Q: The target is a HigB family toxin of a type II toxin-antitoxin system from Truepera, and the binder is a nanobody.

Target sequence: MNVVAPRTLRAFWEKHPHAETPLRDWLKLMQGSSFTNFSKLREVFPSADYVAAQELSIFNIGGNKYRLVTFIRYTSQTVFIKRVMTHAEYTRWNAQRRP

Starting nanobody: QVQLQESGGGLVQPGGSLRLSCIASGRISSTAMIGWFRQVPGKERTFVSGIFWEDGDEYYVNSVKGRFTISRDRAKNTVYLQMNSLKPEDTAVYYCAAIVYGEKDPYWGQGTQVTVSS

Backbone model:
């Protein structure tokens, strides 16, 4: 799949060094994959969560330490990286996103 | 039911600039992203740049980073693409596209020609 804005990952792990390896592993796996839908994606990422209202796919990175929020268009095989956050940052961001 | 109208294309010399506009109308309340794709004859449309409607997150293909700037005017339902330092390889038909939540296919404008030639 084509991952747009992979530099967001680098900017995050420069501030959070323990995130580098799990984010690089995620990126390599996504770039080497051709998932056709979220069900196929969950076969590889069983803890991935889906927010149907905004079509967000949320990955747990480094166990429960980090959250990677993406917008995925399966028809164009494109992944837009929206946010990479610590658990605390994600909780705040998620609360602000919800009505 | 989103209608898109592009404008701002034309002929320009290498190193020149153009500003594309895309006016969206109709039912745009569920729009995730409005952006630009480009197409050269005999090839598929390719992503150039996009902006998420609600939060303003901007995306660029690597070949245009630092040269192109996307922006929006929410009051006018308009997205702009400022294209600077244009190169002959930027020559294409530029299409505005709207990606709508819950819909598989984007809505497309009619396209505007951009030609970069000496």
């Amino acid at each position: 799949m084509n991952v747009v804005a992979p530099r967001t990952l680098r900017a995050f792990w420069e501030k959070h060094p323990h995130a580098e390896t799990p984010l690089r592993d995620w990126l390599k796996l996504m770039q080497g994959s051709s998932f056709t839908n979220f069900s196929k994606l969950r076969e590889v990422f069983p803890s991935a969560d889906y927010v149907a209202a905004q079509e967000l796919s949320i990955f747990n990175i480094g166990g429960n330490k980090y959250r990677l929020v993406t917008f995925i268009r399966y028809t164009s095989q494109t992944v837009f990286i929206k946010r990479v956050m610590t658990h605390a940052e994600y909780t705040r961001w998620n609360a602000q996103r919800r009505p | 039911q989103v209608q898109l109208q592009e404008s701002g294309g034309g002929l320009v010399q290498p190193g020149g600039s153009l500003r594309l506009s895309c006016i969206a109308s109709g039912r745009i309340s569920s729009t995730a992203m409005i952006g630009w794709f480009r197409q050269v004859p005999g090839k598929e449309r390719t992503f150039v740049s996009g902006i998420f409607w609600e939060d303003g997150d901007e995306y660029y293909v690597n070949s245009v980073k630092g040269r192109f700037t996307i922006s929006r005017d929410r009051a006018k339902n308009t997205v702009y693409l400022q294209m600077n330092s244009l190169k002959p390889e930027d020559t294409a038909v530029y299409y505005c596209a709207a990606i709508v939540y819950g819909e598989k296919d984007p809505y497309w404008g009619q396209g505007t020609q951009v030609t970069v030639s000496s």

How does this design sit on the toxin?

A: Numbering each chain sequentially, without an antibody scheme, binder residues Ala32, Met33, Phe47, Phe52, Tyr59, Ile99 and Tyr101 cover a patch around Phe71 and Phe80 on the target's strands. In CDR2, Asp55 and Asp57 meet a basic site formed by target Lys82 and Arg83, while the CDR3 backbone hydrogen-bonds to target Glu55 and Arg73. All structures and outcomes here are model predictions, untested by experiment.

Q: Each variant is built on the best binder so far, the reference, and compared with it. What happens with asparagine in place of Tyr59 and glutamine in place of Tyr101? Tyr59 touches target Val4, Ala5, Phe80 and Ile81; Tyr101 touches target Gln54, Glu55 and Phe71.

A: Predicted binding is greatly reduced, and the variant cannot be placed reliably. Losing two aromatic rings probably removes too much packing, though neither edit can be blamed alone.

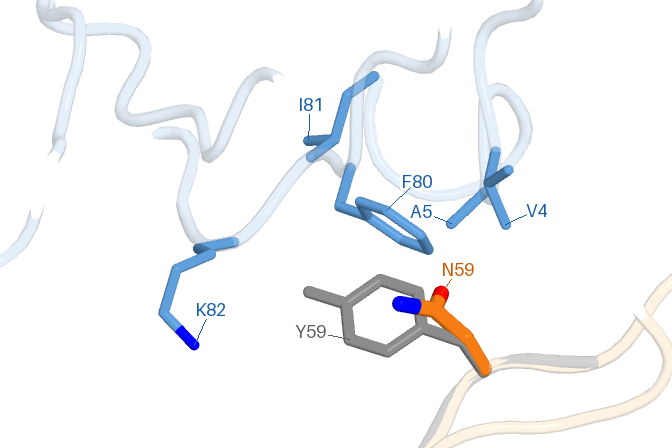
Asparagine in place of Tyr59, overlaid on the reference pose, with the old side chain gray, the new one orange and target residues, including Phe80 and Ile81, blue. Each close-up shows one of several predicted models, with close polar atoms joined by dashes; the text counts only contacts that most of the models share.

Q: Binder Asp55 forms a salt bridge with target Lys82. What about glutamate in its place?

A: Predicted binding is essentially unchanged. Glutamate keeps that bridge, although binder Asp57 loses its own to the same lysine. Either acid seems to serve at position 55.

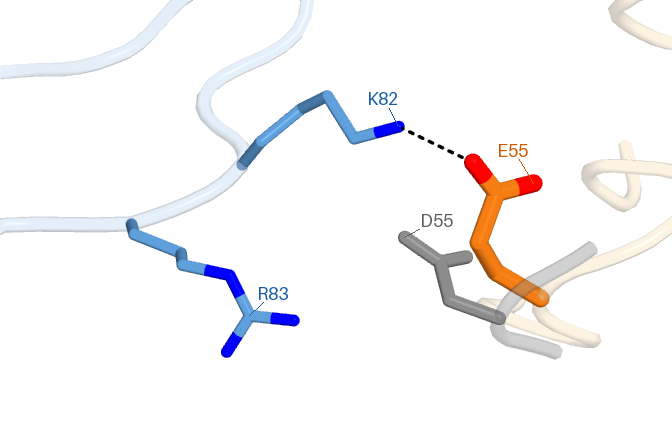
Glutamate in place of Asp55, with target Lys82 and Arg83.

Q: And glycine in place of Ala32, which rests against target Phe71 from CDR1?

A: The variant is predicted to bind about as well. Glycine makes no lasting contact, so the alanine methyl probably contributes little.

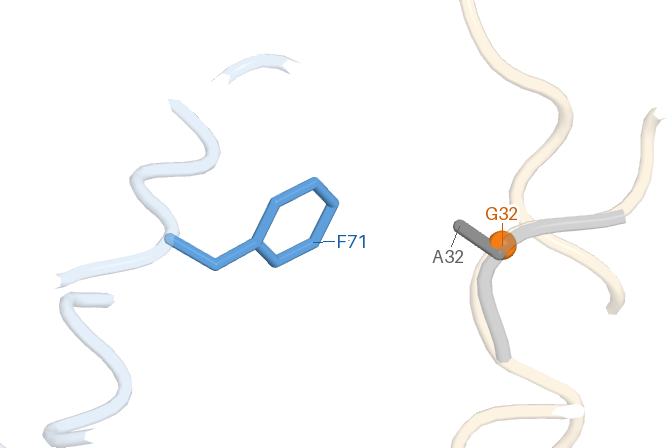
Glycine in place of Ala32, with target Phe71.

Q: In CDR3, Lys104 touches target Thr75, and its backbone hydrogen-bonds to target Arg73. What does proline in its place do?

A: Predicted affinity holds steady. The proline backbone bonds to both target residues, suggesting that the main chain matters more here than the lysine side chain.

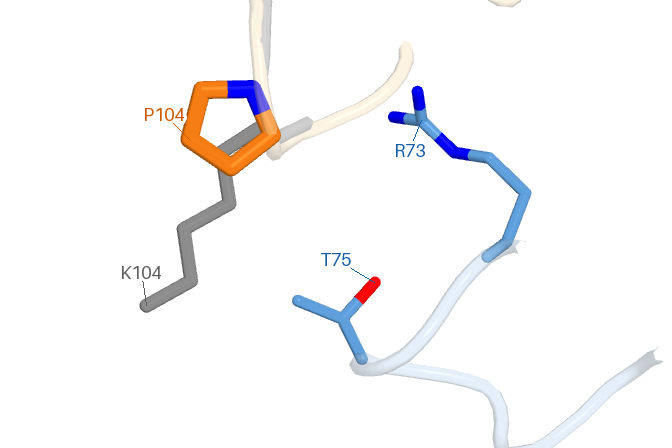
Proline in place of Lys104, with target Arg73 and Thr75.

Q: How about arginine in place of Tyr101, whose ring lies against target Gln54, Glu55 and Phe71?

A: Predicted affinity decreases. Of those three, arginine touches only Glu55. An opposite charge apparently cannot make up for the ring's broad packing.

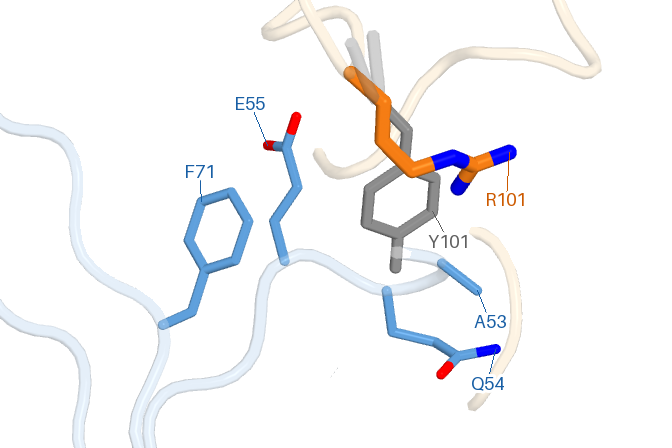
Arginine in place of Tyr101, with target Gln54, Glu55 and Phe71.

Q: What about glutamine in place of Glu103, a CDR3 residue whose backbone bonds to target Arg73?

A: Predicted binding is improved, and this variant becomes the reference. Glutamine removes a negative charge but makes the same backbone bond, so the contacts do not explain the gain.

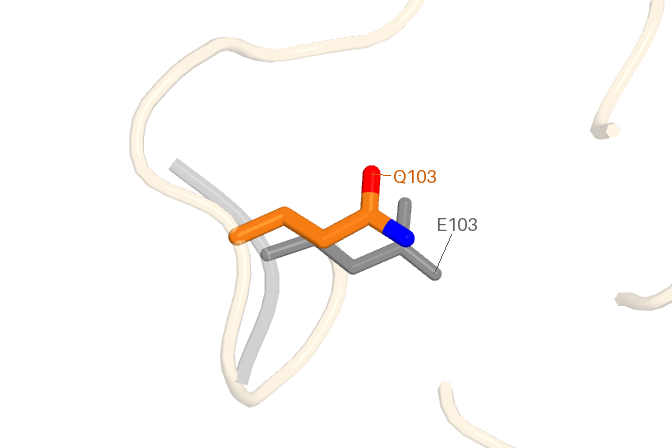
Glutamine in place of Glu103, with no target residue near enough to draw.

Q: Met33 in CDR1 leans on target Phe80. How does tryptophan in its place fare?

A: It is predicted to bind far worse. Tryptophan still touches Phe80, but binder Tyr101 loses target Phe71, and binder Gln103 and Lys104 lose their backbone bonds to target Arg73. The bulky ring may push CDR3 out of position.

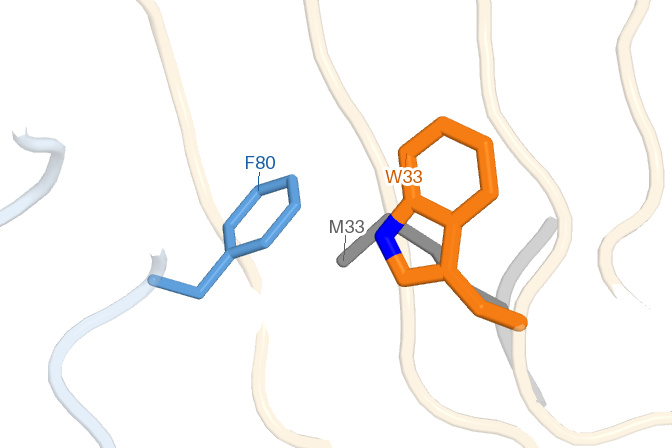
Tryptophan in place of Met33, with target Phe80.

Q: What follows from glycine in place of Asp55, the salt-bridge partner of target Lys82?

A: Predicted affinity decreases sharply, leaving no dependable pose. Since glutamate is tolerated, the negative charge probably matters, though glycine may also loosen the loop.

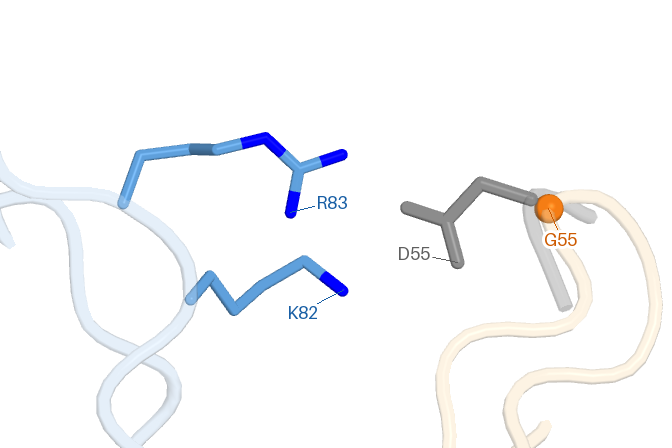
Glycine in place of Asp55, overlaid on the reference pose, with target Lys82 and Arg83.

Q: And glutamine in place of Asp57, which bridges to both target Lys82 and Arg83?

A: Predicted binding is about unchanged. Glutamine lies against target Lys82 and hydrogen-bonds to its backbone, which may offset the lost salt bridges.

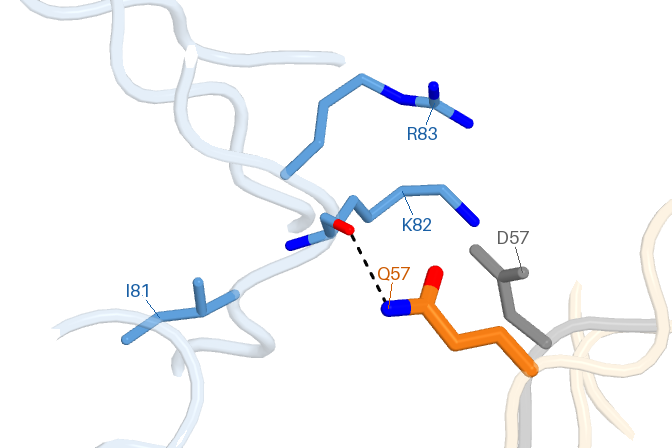
Glutamine in place of Asp57, with target Ile81, Lys82 and Arg83.

Q: Take arginine in place of Gly102 together with phenylalanine in place of Lys104. In the reference, the glycine backbone bonds to target Glu55, and the lysine backbone to target Arg73 and Thr75. What results?

A: This variant is predicted to bind worse. Those bonds all persist, as does the packing on target Thr75, so the contacts offer no explanation, and the two edits cannot be separated.

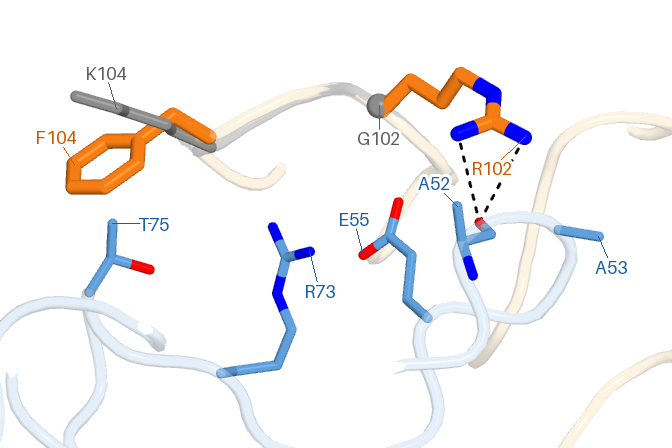
Arginine in place of Gly102 and phenylalanine in place of Lys104, with target Glu55, Arg73 and Thr75.

Q: What about leucine in place of Tyr59? In the reference, this CDR2 tyrosine touches target Val4, Ala5, Phe80, Ile81 and Lys82, and hydrogen-bonds to the Ile81 backbone.

A: Predicted affinity increases, so Leu59 joins Gln103 in the reference. Leucine touches only target Phe80, but binder Ile99 now reaches that ring too. Binder Asn62 settles against target Arg7, and binder Lys65 no longer holds a like charge near it, although binder Tyr101 loses target Phe71. A smaller hydrophobic side chain may let the whole nanobody seat better.

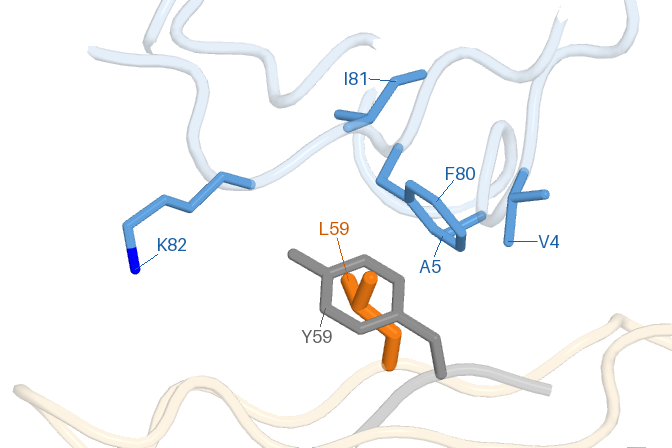
Leucine in place of Tyr59, with target Val4, Ala5, Phe80, Ile81 and Lys82.

Q: Binder Asp57 pairs with target Lys82 and Arg83, and binder Tyr101 now touches target Gln54 and Glu55. What of threonine in place of Asp57 plus aspartate in place of Tyr101?

A: Predicted binding is severely reduced, and no trustworthy pose emerges. An acid near target Glu55 could be repelled, but the lost ring or salt bridges could also be responsible.

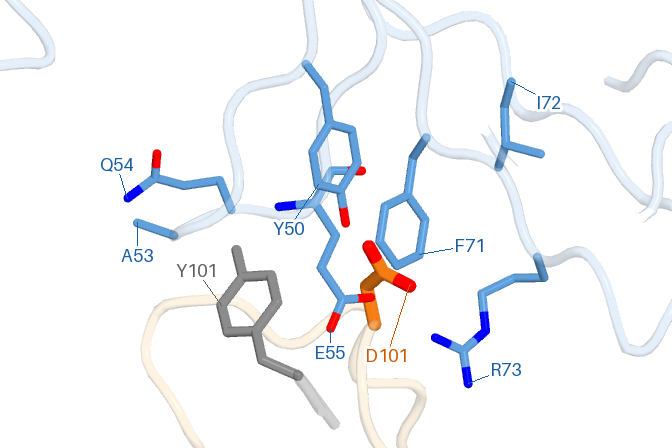
Aspartate in place of Tyr101, overlaid on the reference pose, with target Gln54, Glu55 and Phe71.

Q: How does glutamate in place of Asp57 do against the same target pair, Lys82 and Arg83?

A: The variant is predicted to bind worse. Glutamate keeps both bridges and adds packing on both residues, so lost contacts are not the cause. Its extra length may fit awkwardly between the paired charges.

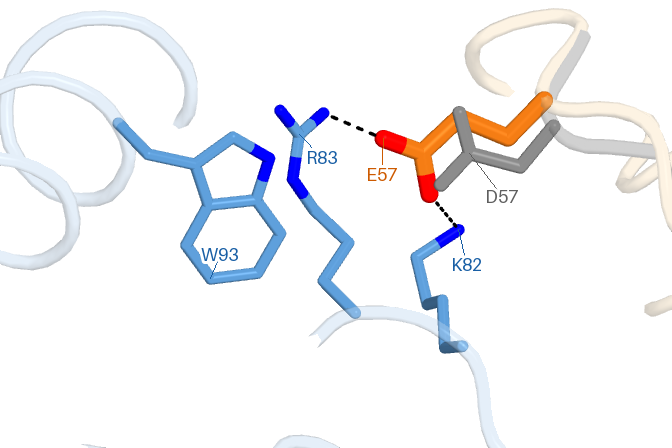
Glutamate in place of Asp57, with target Lys82, Arg83 and Trp93.

Q: Binder Gln103 bonds through its backbone to target Arg73. What happens with glutamate back in its place?

A: Predicted binding is roughly unchanged, and the reference keeps glutamine. The backbone bond remains. Glutamine's earlier advantage may depend on its surroundings, which now include binder Leu59.

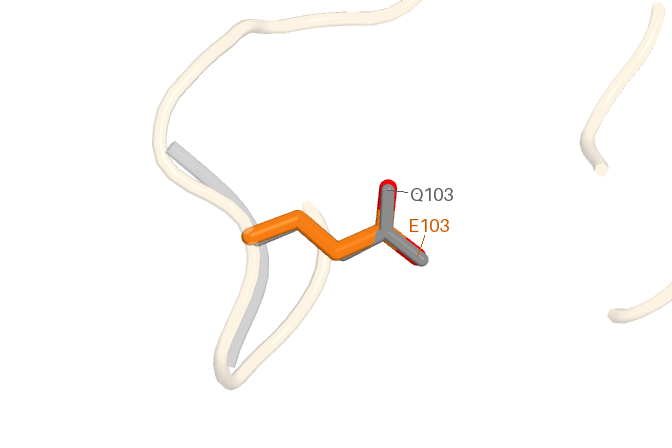
Glutamate in place of Gln103, with no target residue near enough to draw.

Q: And proline in place of Ala32, which touches target Phe71, along with glutamine in place of Asp57, which bridges to target Lys82 and Arg83?

A: Predicted affinity decreases steeply, and the binder's placement becomes uncertain. The glutamine was tolerated in an earlier reference, so proline distorting CDR1 is the likelier cause, though no variant isolates it.

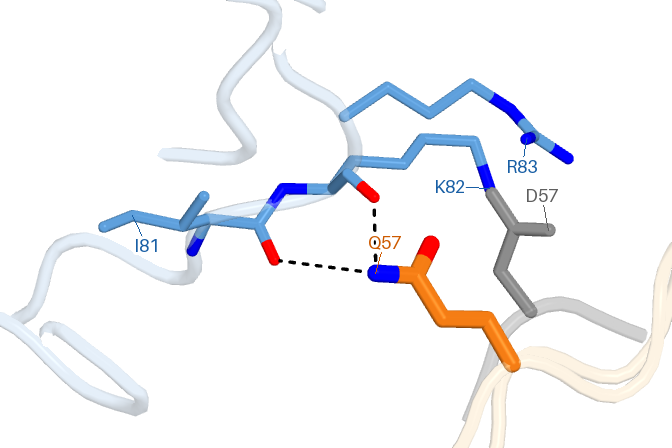
Glutamine in place of Asp57, with target Ile81, Lys82 and Arg83.

Q: In CDR3, Asp105 only grazes target Arg73, and Pro106 has no consistent contact. What about proline in place of Asp105 and tyrosine in place of Pro106?

A: This variant is predicted to bind better, and both edits enter the reference. Pro105 has no lasting contact, while Tyr106 lies against target Arg73 and Ser76 and hydrogen-bonds to the serine.

Nearby bonds rearrange. Binder Val100 gains a backbone bond to target Arg73, while binder Gln103 trades its own for packing on that arginine and a bond to the backbone of target Ile72. Binder Lys104 loses its backbone bonds to target Arg73 and Thr75. An aromatic ring suits arginine's flat charged group, and moving the proline may reshape the loop, but the credit belongs to the pair.

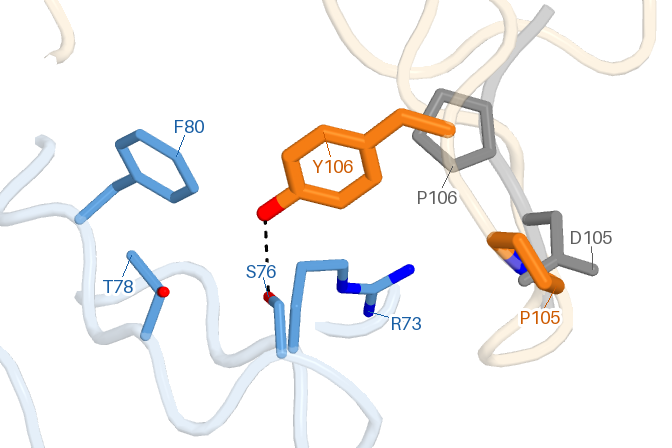
Proline in place of Asp105 and tyrosine in place of Pro106, with target Arg73, Ser76, Thr78 and Phe80.

Q: Phe52 in CDR2 sits against target Phe71 and Lys82. What does arginine in its place do?

A: Predicted binding is greatly reduced, with no credible pose. The edit probably sacrifices aromatic packing while bringing a positive charge up to the target's lysine.

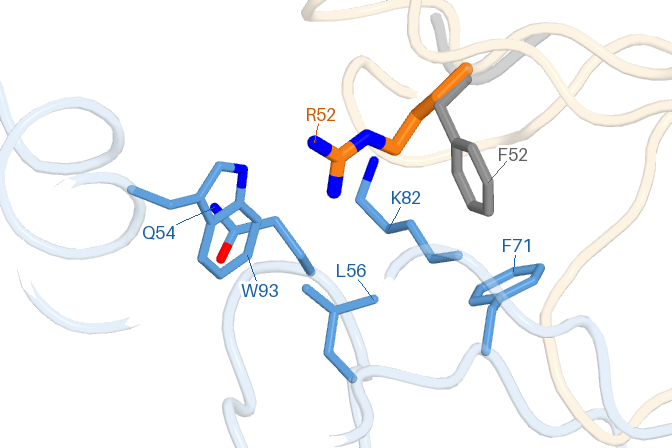
Arginine in place of Phe52, overlaid on the reference pose, with target Phe71, Lys82 and Trp93.

Q: And threonine in place of Glu54, a CDR2 residue that just brushes target Gln54?

A: Predicted affinity stays about level. Threonine has no regular contact with the target, suggesting that this position is peripheral.

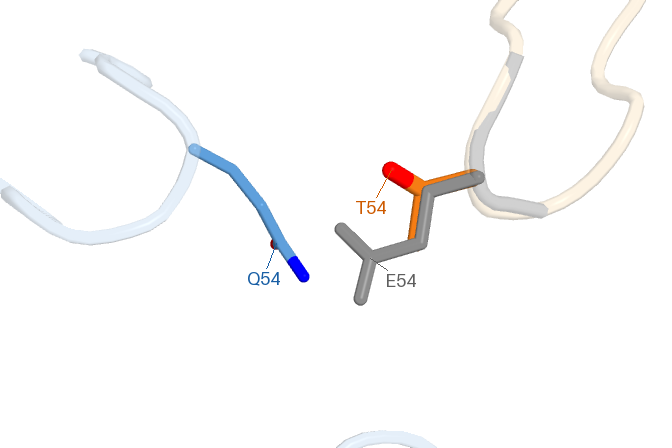
Threonine in place of binder Glu54, with target Gln54.

Q: Which design comes out best overall?

A: The one with leucine in place of Tyr59, glutamine in place of Glu103, proline in place of Asp105 and tyrosine in place of Pro106. It is predicted to bind far better than the start, with a confidently modelled interface.

Its sequence: QVQLQESGGGLVQPGGSLRLSCIASGRISSTAMIGWFRQVPGKERTFVSGIFWEDGDELYVNSVKGRFTISRDRAKNTVYLQMNSLKPEDTAVYYCAAIVYGQKPYYWGQGTQVTVSS

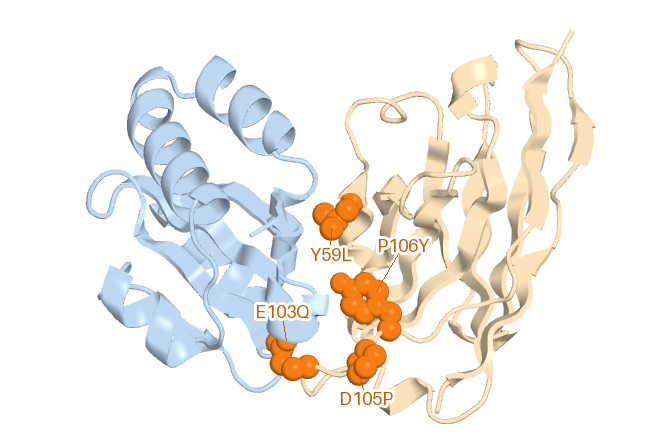
The whole final complex, with the target pale blue, the binder pale orange and side chains that differ from the start as orange spheres.

Q: So what does this target want from a binder?

A: The predictions favor well-fitted hydrophobic cover for target Phe71 and Phe80, supplied by binder Met33, Phe47, Phe52, Leu59 and Ile99, with a small residue at 32. Facing target Lys82 and Arg83, they favor an acid at binder position 55, and aspartate or glutamine at 57. In CDR3, they favor Tyr101 against target Gln54 and Glu55, backbone bonds to target Glu55 and Arg73, and the Pro105 and Tyr106 pair, which sets a ring against target Arg73 and Ser76. The benefit of binder Gln103 appears to depend on context.

On the binder, they argue against tryptophan at 33, arginine at 52 or 101, glycine at 55 and glutamate at 57. Proline at 32, asparagine at 59, glutamine or aspartate at 101, and arginine at 102 with phenylalanine at 104 also look unfavorable, though that evidence comes only from paired edits.